# Tuning a minibinder against an Escherichia helix-turn-helix protein

The target is a helix-turn-helix domain-containing protein from Escherichia.

Target sequence, possibly a single domain: LNLLSIHSESLIKKKLLLENTSFSKLLLDTRMAFAIKLLKQNRPLKQVSKSCGFSSISYFVCLFRQYYNCTPCEYVKHQLSSGK

Starting minibinder: SADKLQKEIAKNVKKLAEDGDPEVVQKLMQLLNKIMAKAAELAEVDEEDEEKVEEIKKEIKKLLKQIIKVLSGRNSKPAKEMIRMIKLRKKILN

Predicted complex (target, then binder):
Amino acid sequence: LNLLSIHSESLIKKKLLLENTSFSKLLLDTRMAFAIKLLKQNRPLKQVSKSCGFSSISYFVCLFRQYYNCTPCEYVKHQLSSGK
Amino acid sequence: SADKLQKEIAKNVKKLAEDGDPEVVQKLMQLLNKIMAKAAELAEVDEEDEEKVEEIKKEIKKLLKQIIKVLSGRNSKPAKEMIRMIKLRKKILN
Repeated sequence: LNLLSIHSESLIKKKLLLENTSFSKLLLDTRMAFAIKLLKQNRPLKQVSKSCGFSSISYFVCLFRQYYNCTPCEYVKHQLSSGK
Repeated sequence: SADKLQKEIAKNVKKLAEDGDPEVVQKLMQLLNKIMAKAAELAEVDEEDEEKVEEIKKEIKKLLKQIIKVLSGRNSKPAKEMIRMIKLRKKILN
């Protein structure tokens, strides 16, 4: 990134906002993948949420549902039914 | 290109979460969360405050180096792929 001009500074800020979106996606993907691993180990939901870095179980459940199109509880029930 | 990169990142993250040391994965999440907080800080800084902008960029670069160090302690293909992607993103901050 070149900081030699005023236009360069504005472009740098825009690039950093785009990188923030990329890091946000990476963090979300990491949290959700780790959540699946812990749920497969039959960890309590409170422990899963905390281990993934969430302070709110409700928020974790909301994000999990948006990401996987099912709740953690529904995932575990399906896992037990399918043997996966 | 963005779709392909997104799919590749998700694949490597899944493999790292499945095969990786839980402590490594948790440390990665902690460092990423800190980067997110610094990036949000940068979005609120007056762009004319060049000193503050550079300070925050330095902090983000330091956090990215820590992620690379944590992942380098793992000898796994997903960890190595993640390091490569993080180095590319760190280069953009230069």

Every structure and binding outcome here is computed rather than measured.

## 1. Mutant L32V/L42M

After L32V and L42M, is the binder expected to bind the target more or less avidly?

Prediction: Far less avidly, it seems, so the starting design stays. In binder helix 2, Leu32 rests against the target's Phe23, Leu26 and Leu27, and Leu42 against target Leu16. The mutant cannot be placed reliably on the target, leaving its contacts unknown. Valine may be too short for that hydrophobic patch, but either mutation could be responsible.

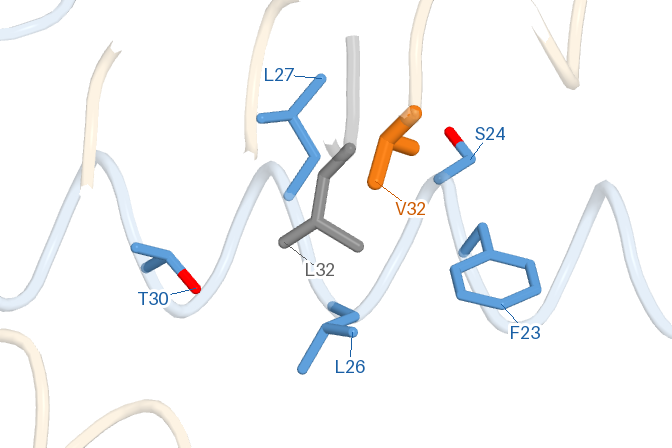
L32V, with the old side chain in gray, the new one in orange, and target Phe23, Ser24, Leu26, Leu27 and Thr30 in blue. Dashes in these pictures mark polar contacts in a single prediction; a bond that most other predictions lack is treated as absent in the text.

## 2. Mutant L32Q/V45T

Would you say L32Q and V45T push the predicted affinity up or down?

Prediction: Down, a long way, and the starting design stays. Again no trustworthy complex emerges. Glutamine puts a polar amide where binder Leu32 meets hydrophobic side chains. Binder Val45, in a loop, makes a backbone hydrogen bond to target Lys13, which threonine could in principle keep. Both mutants so far remove Leu32, which suggests that it matters, although neither changes it alone.

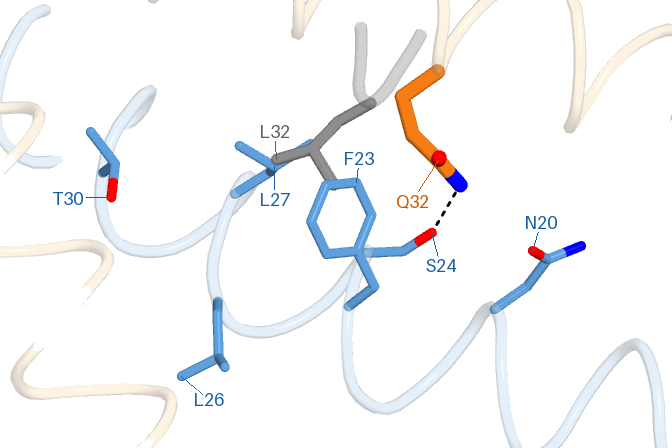
L32Q beside target Asn20, Phe23, Ser24, Leu26, Leu27 and Thr30.

## 3. Mutant E8K/M85F

What verdict describes the modelled binding consequence of E8K with M85F?

Prediction: Improvement. This mutant becomes the best design so far. Binder position 8, in helix 1, has no lasting target contact as glutamate or lysine. Met85 in helix 4 has none either, whereas Phe85 grazes target Ser22, Phe23 and Leu26. The ring may cover the edge of the hydrophobic patch, though the charge reversal could also contribute indirectly.

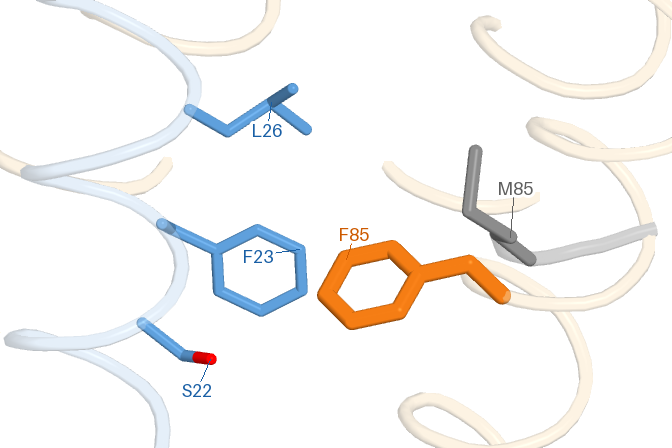
M85F beside target Ser22, Phe23 and Leu26.

## 4. Mutant A43M

Is A43M likely to be harmful or helpful to the complex?

Prediction: Neither; it is roughly neutral and is not kept. Ala43, in binder helix 2, only brushes target Lys13, while methionine lies against it. Binder Leu32 also gains contact with target Phe23. Covering more of a flexible lysine may simply be worth little.

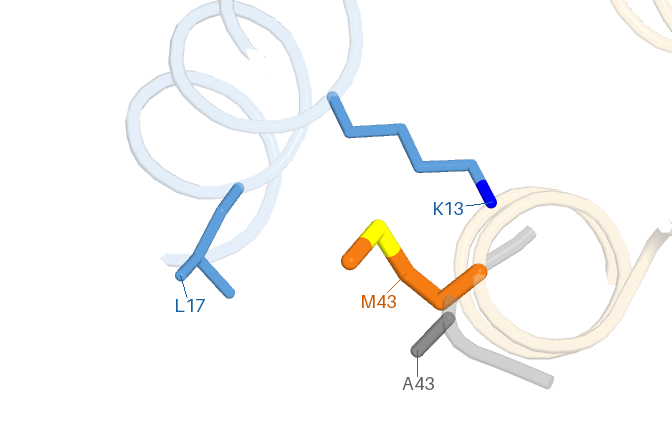
A43M with target Lys13 and Leu17.

## 5. Mutant K14F

What happens to predicted binding in the K14F mutant?

Prediction: It likely goes down sharply, so the mutation is dropped. Lys14, in binder helix 1, makes only glancing contact with target Ala33, yet with phenylalanine there the binder finds no dependable position on the target. So slight a contact does not explain the loss. Perhaps the rigid ring fits poorly, or the positive charge matters.

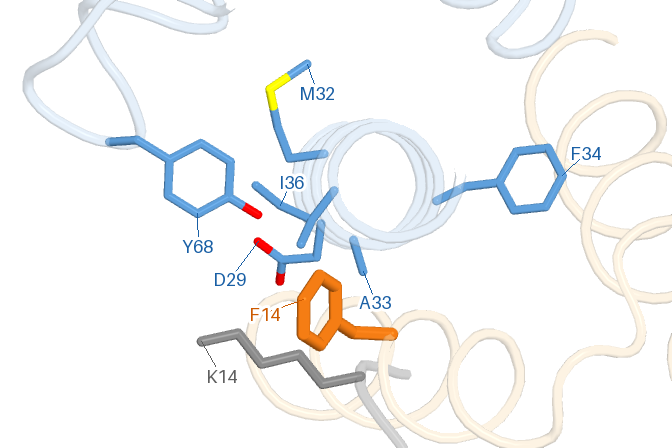
The K14F mutant laid onto the earlier design's pose, with target Asp29, Met32, Ala33, Phe34, Ile36 and Tyr68.

## 6. Mutant V25L

How should V25L rank against the best design so far in modelled binding?

Prediction: Below it, so Val25 stays. Valine and leucine both meet target Phe34 from binder helix 2. In the mutant, binder Leu28 gains contact with target Thr30 and binder Leu32 with target Phe23, but binder Gln26 loses its hydrogen bond to the backbone of target Ser51. The longer side chain may nudge the helix enough to break that bond.

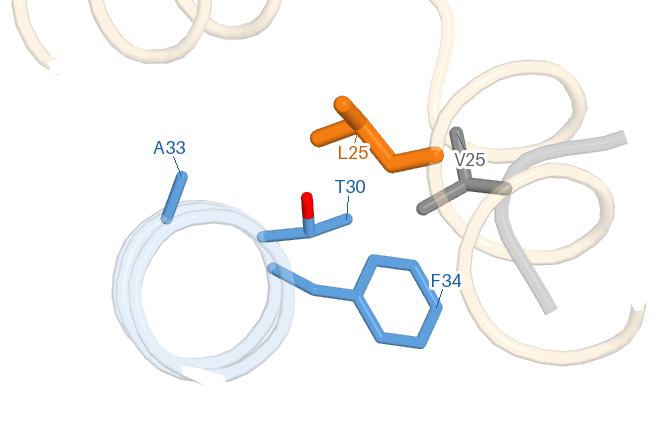
V25L with target Thr30, Ala33 and Phe34.

## 7. Mutant I35V/V53L

After I35V and V53L, should we expect the binder to hold the target more or less avidly?

Prediction: More avidly, it seems, and both mutations are carried forward. In binder helix 2, Val35 keeps the contact that Ile35 makes with target Phe23. In helix 3, Val53 has no consistent partner, but the longer Leu53 reaches target Ile12 and Lys13. Binder Ile92 also gains a backbone hydrogen bond to target Lys15, and binder Leu93 meets target Glu19. Leucine's added hydrophobic reach is a plausible cause, though the mutations are not tested separately.

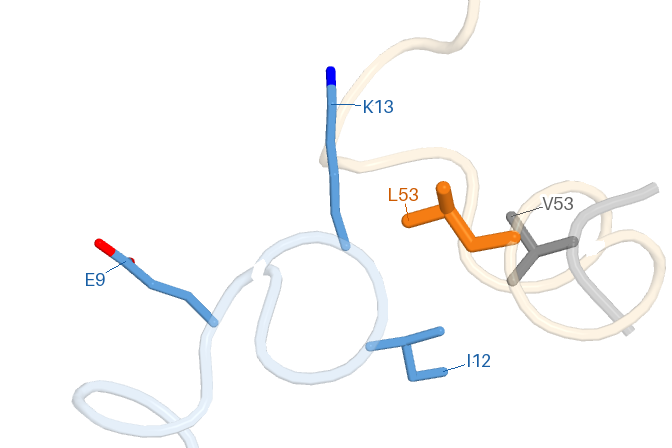
V53L with target Glu9, Ile12 and Lys13.

## 8. Mutant Q26K/I92S

In your opinion, do Q26K and I92S move the computed affinity up or down?

Prediction: Neither direction, it seems, and the pair is set aside. In binder helix 2, Lys26 lies against target Phe34 as glutamine does. In helix 4, Ser92 keeps the backbone hydrogen bond to target Lys15 and replaces isoleucine's packing against target Glu19 with a hydrogen bond. Binder Leu53 trades target Ile12 for Glu9. These exchanges may roughly cancel.

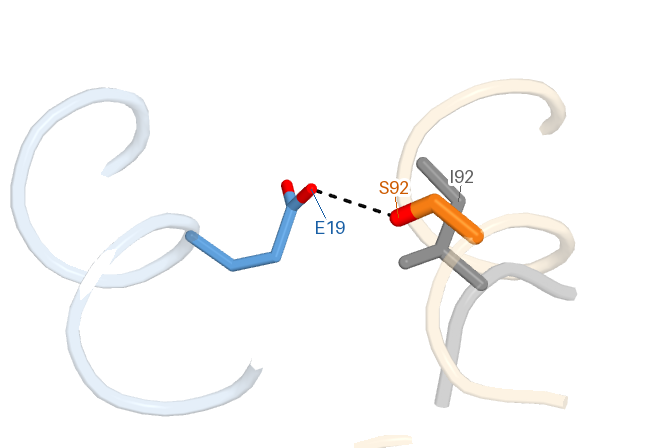
I92S beside target Glu19.

## 9. Mutant E18D/E54Q

What is the expected effect of E18D and E54Q on binding?

Prediction: Decline. Neither mutation is kept. Binder position 18, in helix 1, skims target Lys37 with either acid, while Gln54 in helix 3 makes a contact with target Ile12 that Glu54 lacks. Binder Leu28 gains target Thr30, and binder Asn33 replaces Met29 against target Leu27. Losing that hydrophobic pairing might outweigh the gains, but the contacts give no clear explanation.

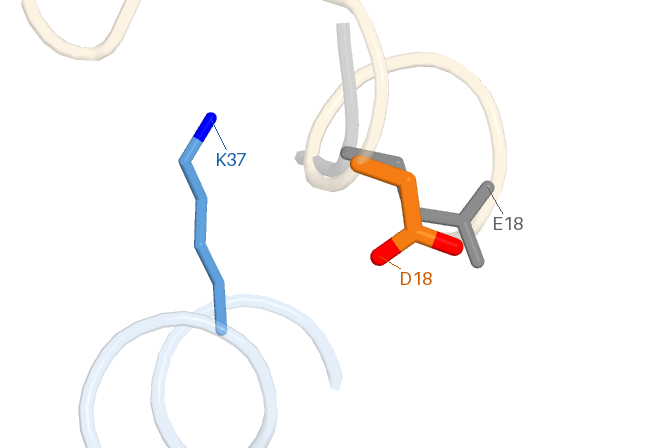
E18D beside target Lys37.

## 10. Mutant M36V

Is M36V harmful or helpful to the modelled complex?

Prediction: Helpful, making this the best design so far. Met36 in binder helix 2 touches target Asn20, Phe23 and Ser24, and valine keeps Phe23 and Ser24. In helix 1, binder Ala17 gains contact with target Phe34, and binder Glu18 gains a backbone hydrogen bond to target Lys37. A compact side chain here may let the binder settle more snugly elsewhere.

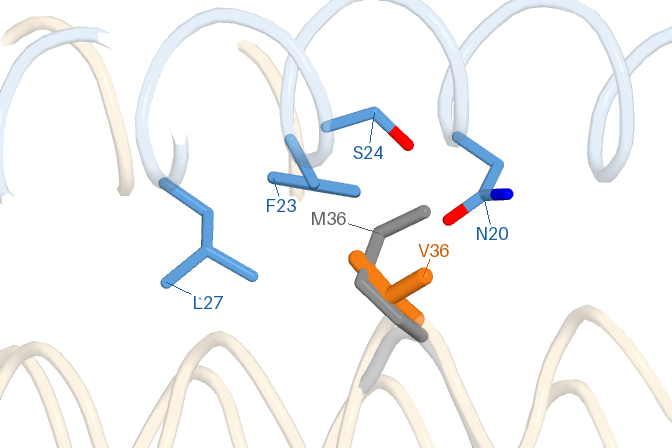
M36V with target Asn20, Phe23, Ser24 and Leu27.

## 11. Mutant V13T/A39I

What becomes of predicted binding with V13T and A39I?

Prediction: It likely stays put, and neither mutation is adopted. In binder helix 1, Thr13 keeps valine's contacts with target Asp29 and Thr30 and adds Leu26. In helix 2, Ala39 meets only target Asn20, whereas isoleucine also reaches Leu16, Leu17 and Phe23. Neighboring binder residues gain contacts too, but Asn33 loses its hydrogen bond to target Arg31, and binder Leu53 leaves target Ile12. The gains may be paid for by these losses.

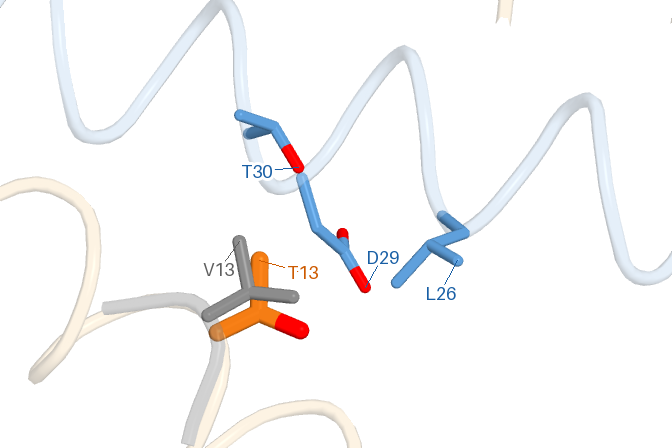
V13T with target Leu26, Asp29 and Thr30.

## 12. Mutant K57R/F85L

Where should K57R with F85L rank against the best design so far in computed binding?

Prediction: Below it, so both are discarded. In binder helix 3, lysine and arginine at position 57 both lie against target Leu16. In helix 4, Phe85 rests on target Leu26, but leucine makes no sustained contact. Binder Leu53 also loses target Ile12, while binder Glu48 moves away from the like charge of target Glu9. Losing the ring's reach is the likelier cause, although it is not isolated.

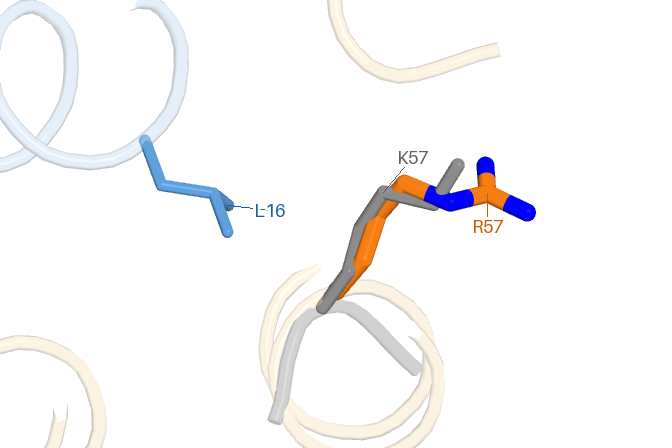
K57R beside target Leu16.

## 13. Mutant N33E/I92S

With N33E and I92S, is the target predicted to be bound more or less avidly?

Prediction: Less avidly, it seems, and the best design so far stands. In binder helix 2, Glu33 turns asparagine's hydrogen bond with target Arg31 into a salt bridge and touches target Leu27. In helix 4, Ser92 hydrogen-bonds to target Glu19 but loses isoleucine's packing there and the backbone bond to target Lys15. Binder Ala17 also leaves target Phe34. Salt bridges near water often yield little, and this one may not cover the losses. Neither mutation can be blamed alone.

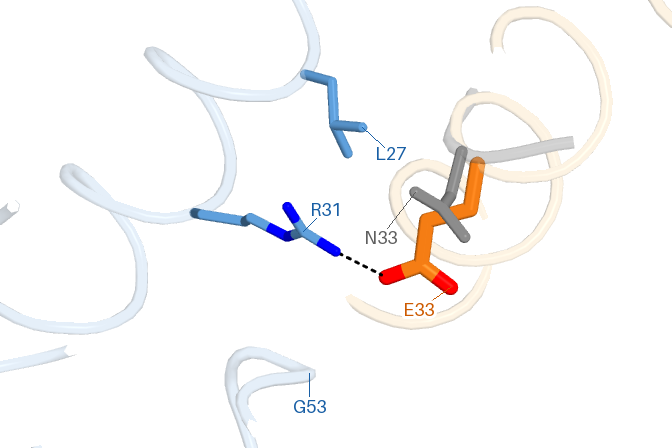
N33E with target Leu27, Arg31 and Gly53.

## 14. Mutant V36M/L93E

Do you think V36M and L93E send the predicted affinity up or down?

Prediction: Down, steeply, and both are rejected. In binder helix 2, Met36 touches target Phe23 and Ser24 as valine does, but it undoes an earlier gain. In helix 4, Leu93 sits against target Leu16 and Glu19, whereas Glu93 holds on to neither. A carboxylate is a poor partner for a leucine and another acid, so it probably adds to the cost of restoring methionine.

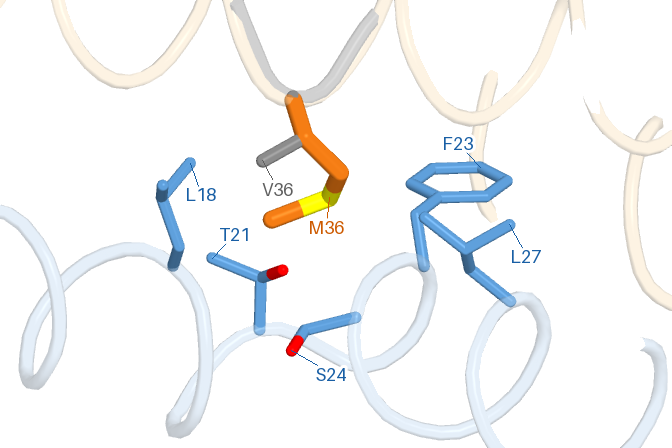
V36M, with the old binder laid onto the new pose, beside target Leu18, Thr21, Phe23, Ser24 and Leu27.

## 15. Mutant N33F/K57R

Which verdict sums up the change in modelled binding from N33F and K57R?

Prediction: None. The mutant is about level and is not kept. In binder helix 2, Phe33 gives up asparagine's hydrogen bond to target Arg31 for hydrophobic contact with Leu27, perhaps an even trade. In helix 3, Arg57 keeps target Leu16 and adds Ile12, while binder Leu42 loses its backbone hydrogen bond to target Lys13. Arginine seems tolerable here, which further implicates F85L in mutant 12.

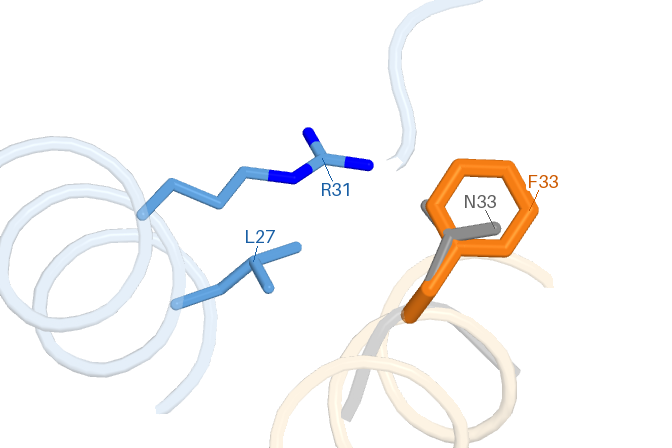
N33F with target Leu27 and Arg31.

## 16. Mutant V13I

Would you expect V13I to harm or help the complex?

Prediction: It is harmful, so Val13 stays. In binder helix 1, isoleucine keeps valine's contacts with target Asp29 and Thr30 and adds Leu26, which binder Met82 now also touches. However, binder Ala17 loses target Phe34. Threonine, close to valine in size, appears tolerated in mutant 11, so the extra bulk may be what shifts this helix unfavorably.

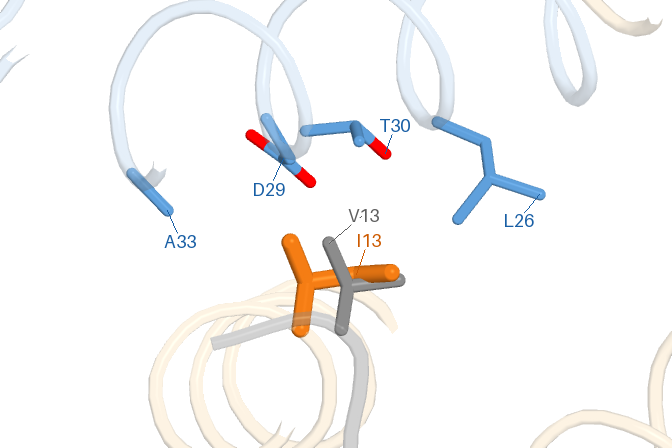
V13I with target Leu26, Asp29, Thr30 and Ala33.

## The resulting design

The overall best is mutant 10, which carries E8K, I35V, M36V, V53L and M85F and is predicted to bind far better than the starting design.

Final sequence: SADKLQKKIAKNVKKLAEDGDPEVVQKLMQLLNKVVAKAAELAEVDEEDEEKLEEIKKEIKKLLKQIIKVLSGRNSKPAKEMIRFIKLRKKILN

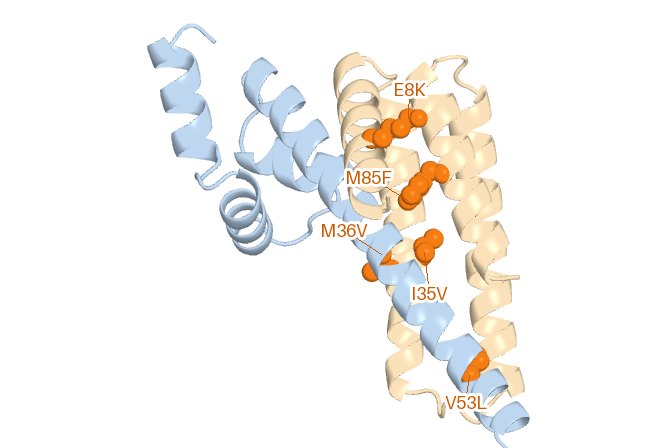
The whole final complex, with the target in pale blue, the binder in pale orange and the side chains that differ from the start as orange spheres.

## What this target wants from a binder

The predictions favor hydrophobic side chains of well-matched size over target Phe23, Leu26 and Leu27. On the binder, that means leucine at 32, compact valine at 36, and probably valine at 35 and an aromatic ring at 85.

Toward target Thr30 and Phe34, they favor keeping binder Val13 and Val25 small, alongside Ala17, Pro22 and the long, nonpolar Met29. The binder's Gln26 and Asn33 supply hydrogen bonds to target Ser51 and Arg31, though both appear replaceable. Around target Ile12, Lys13 and Leu16, the favored design uses the aliphatic reach of binder Leu42, Leu53 and Leu93, and backbone hydrogen bonds to target Lys13, Lys15 and Lys37 line the ends of the interface.

The predictions argue against extra bulk at binder positions 13, 25 and 36 and against phenylalanine at 14. Less certainly, since these mutations come in pairs, they disfavor a shorter or polar residue at 32, leucine at 85 and an acid at 93. Added contacts, even a salt bridge, do not assure better predicted binding, so weigh each against what it displaces elsewhere.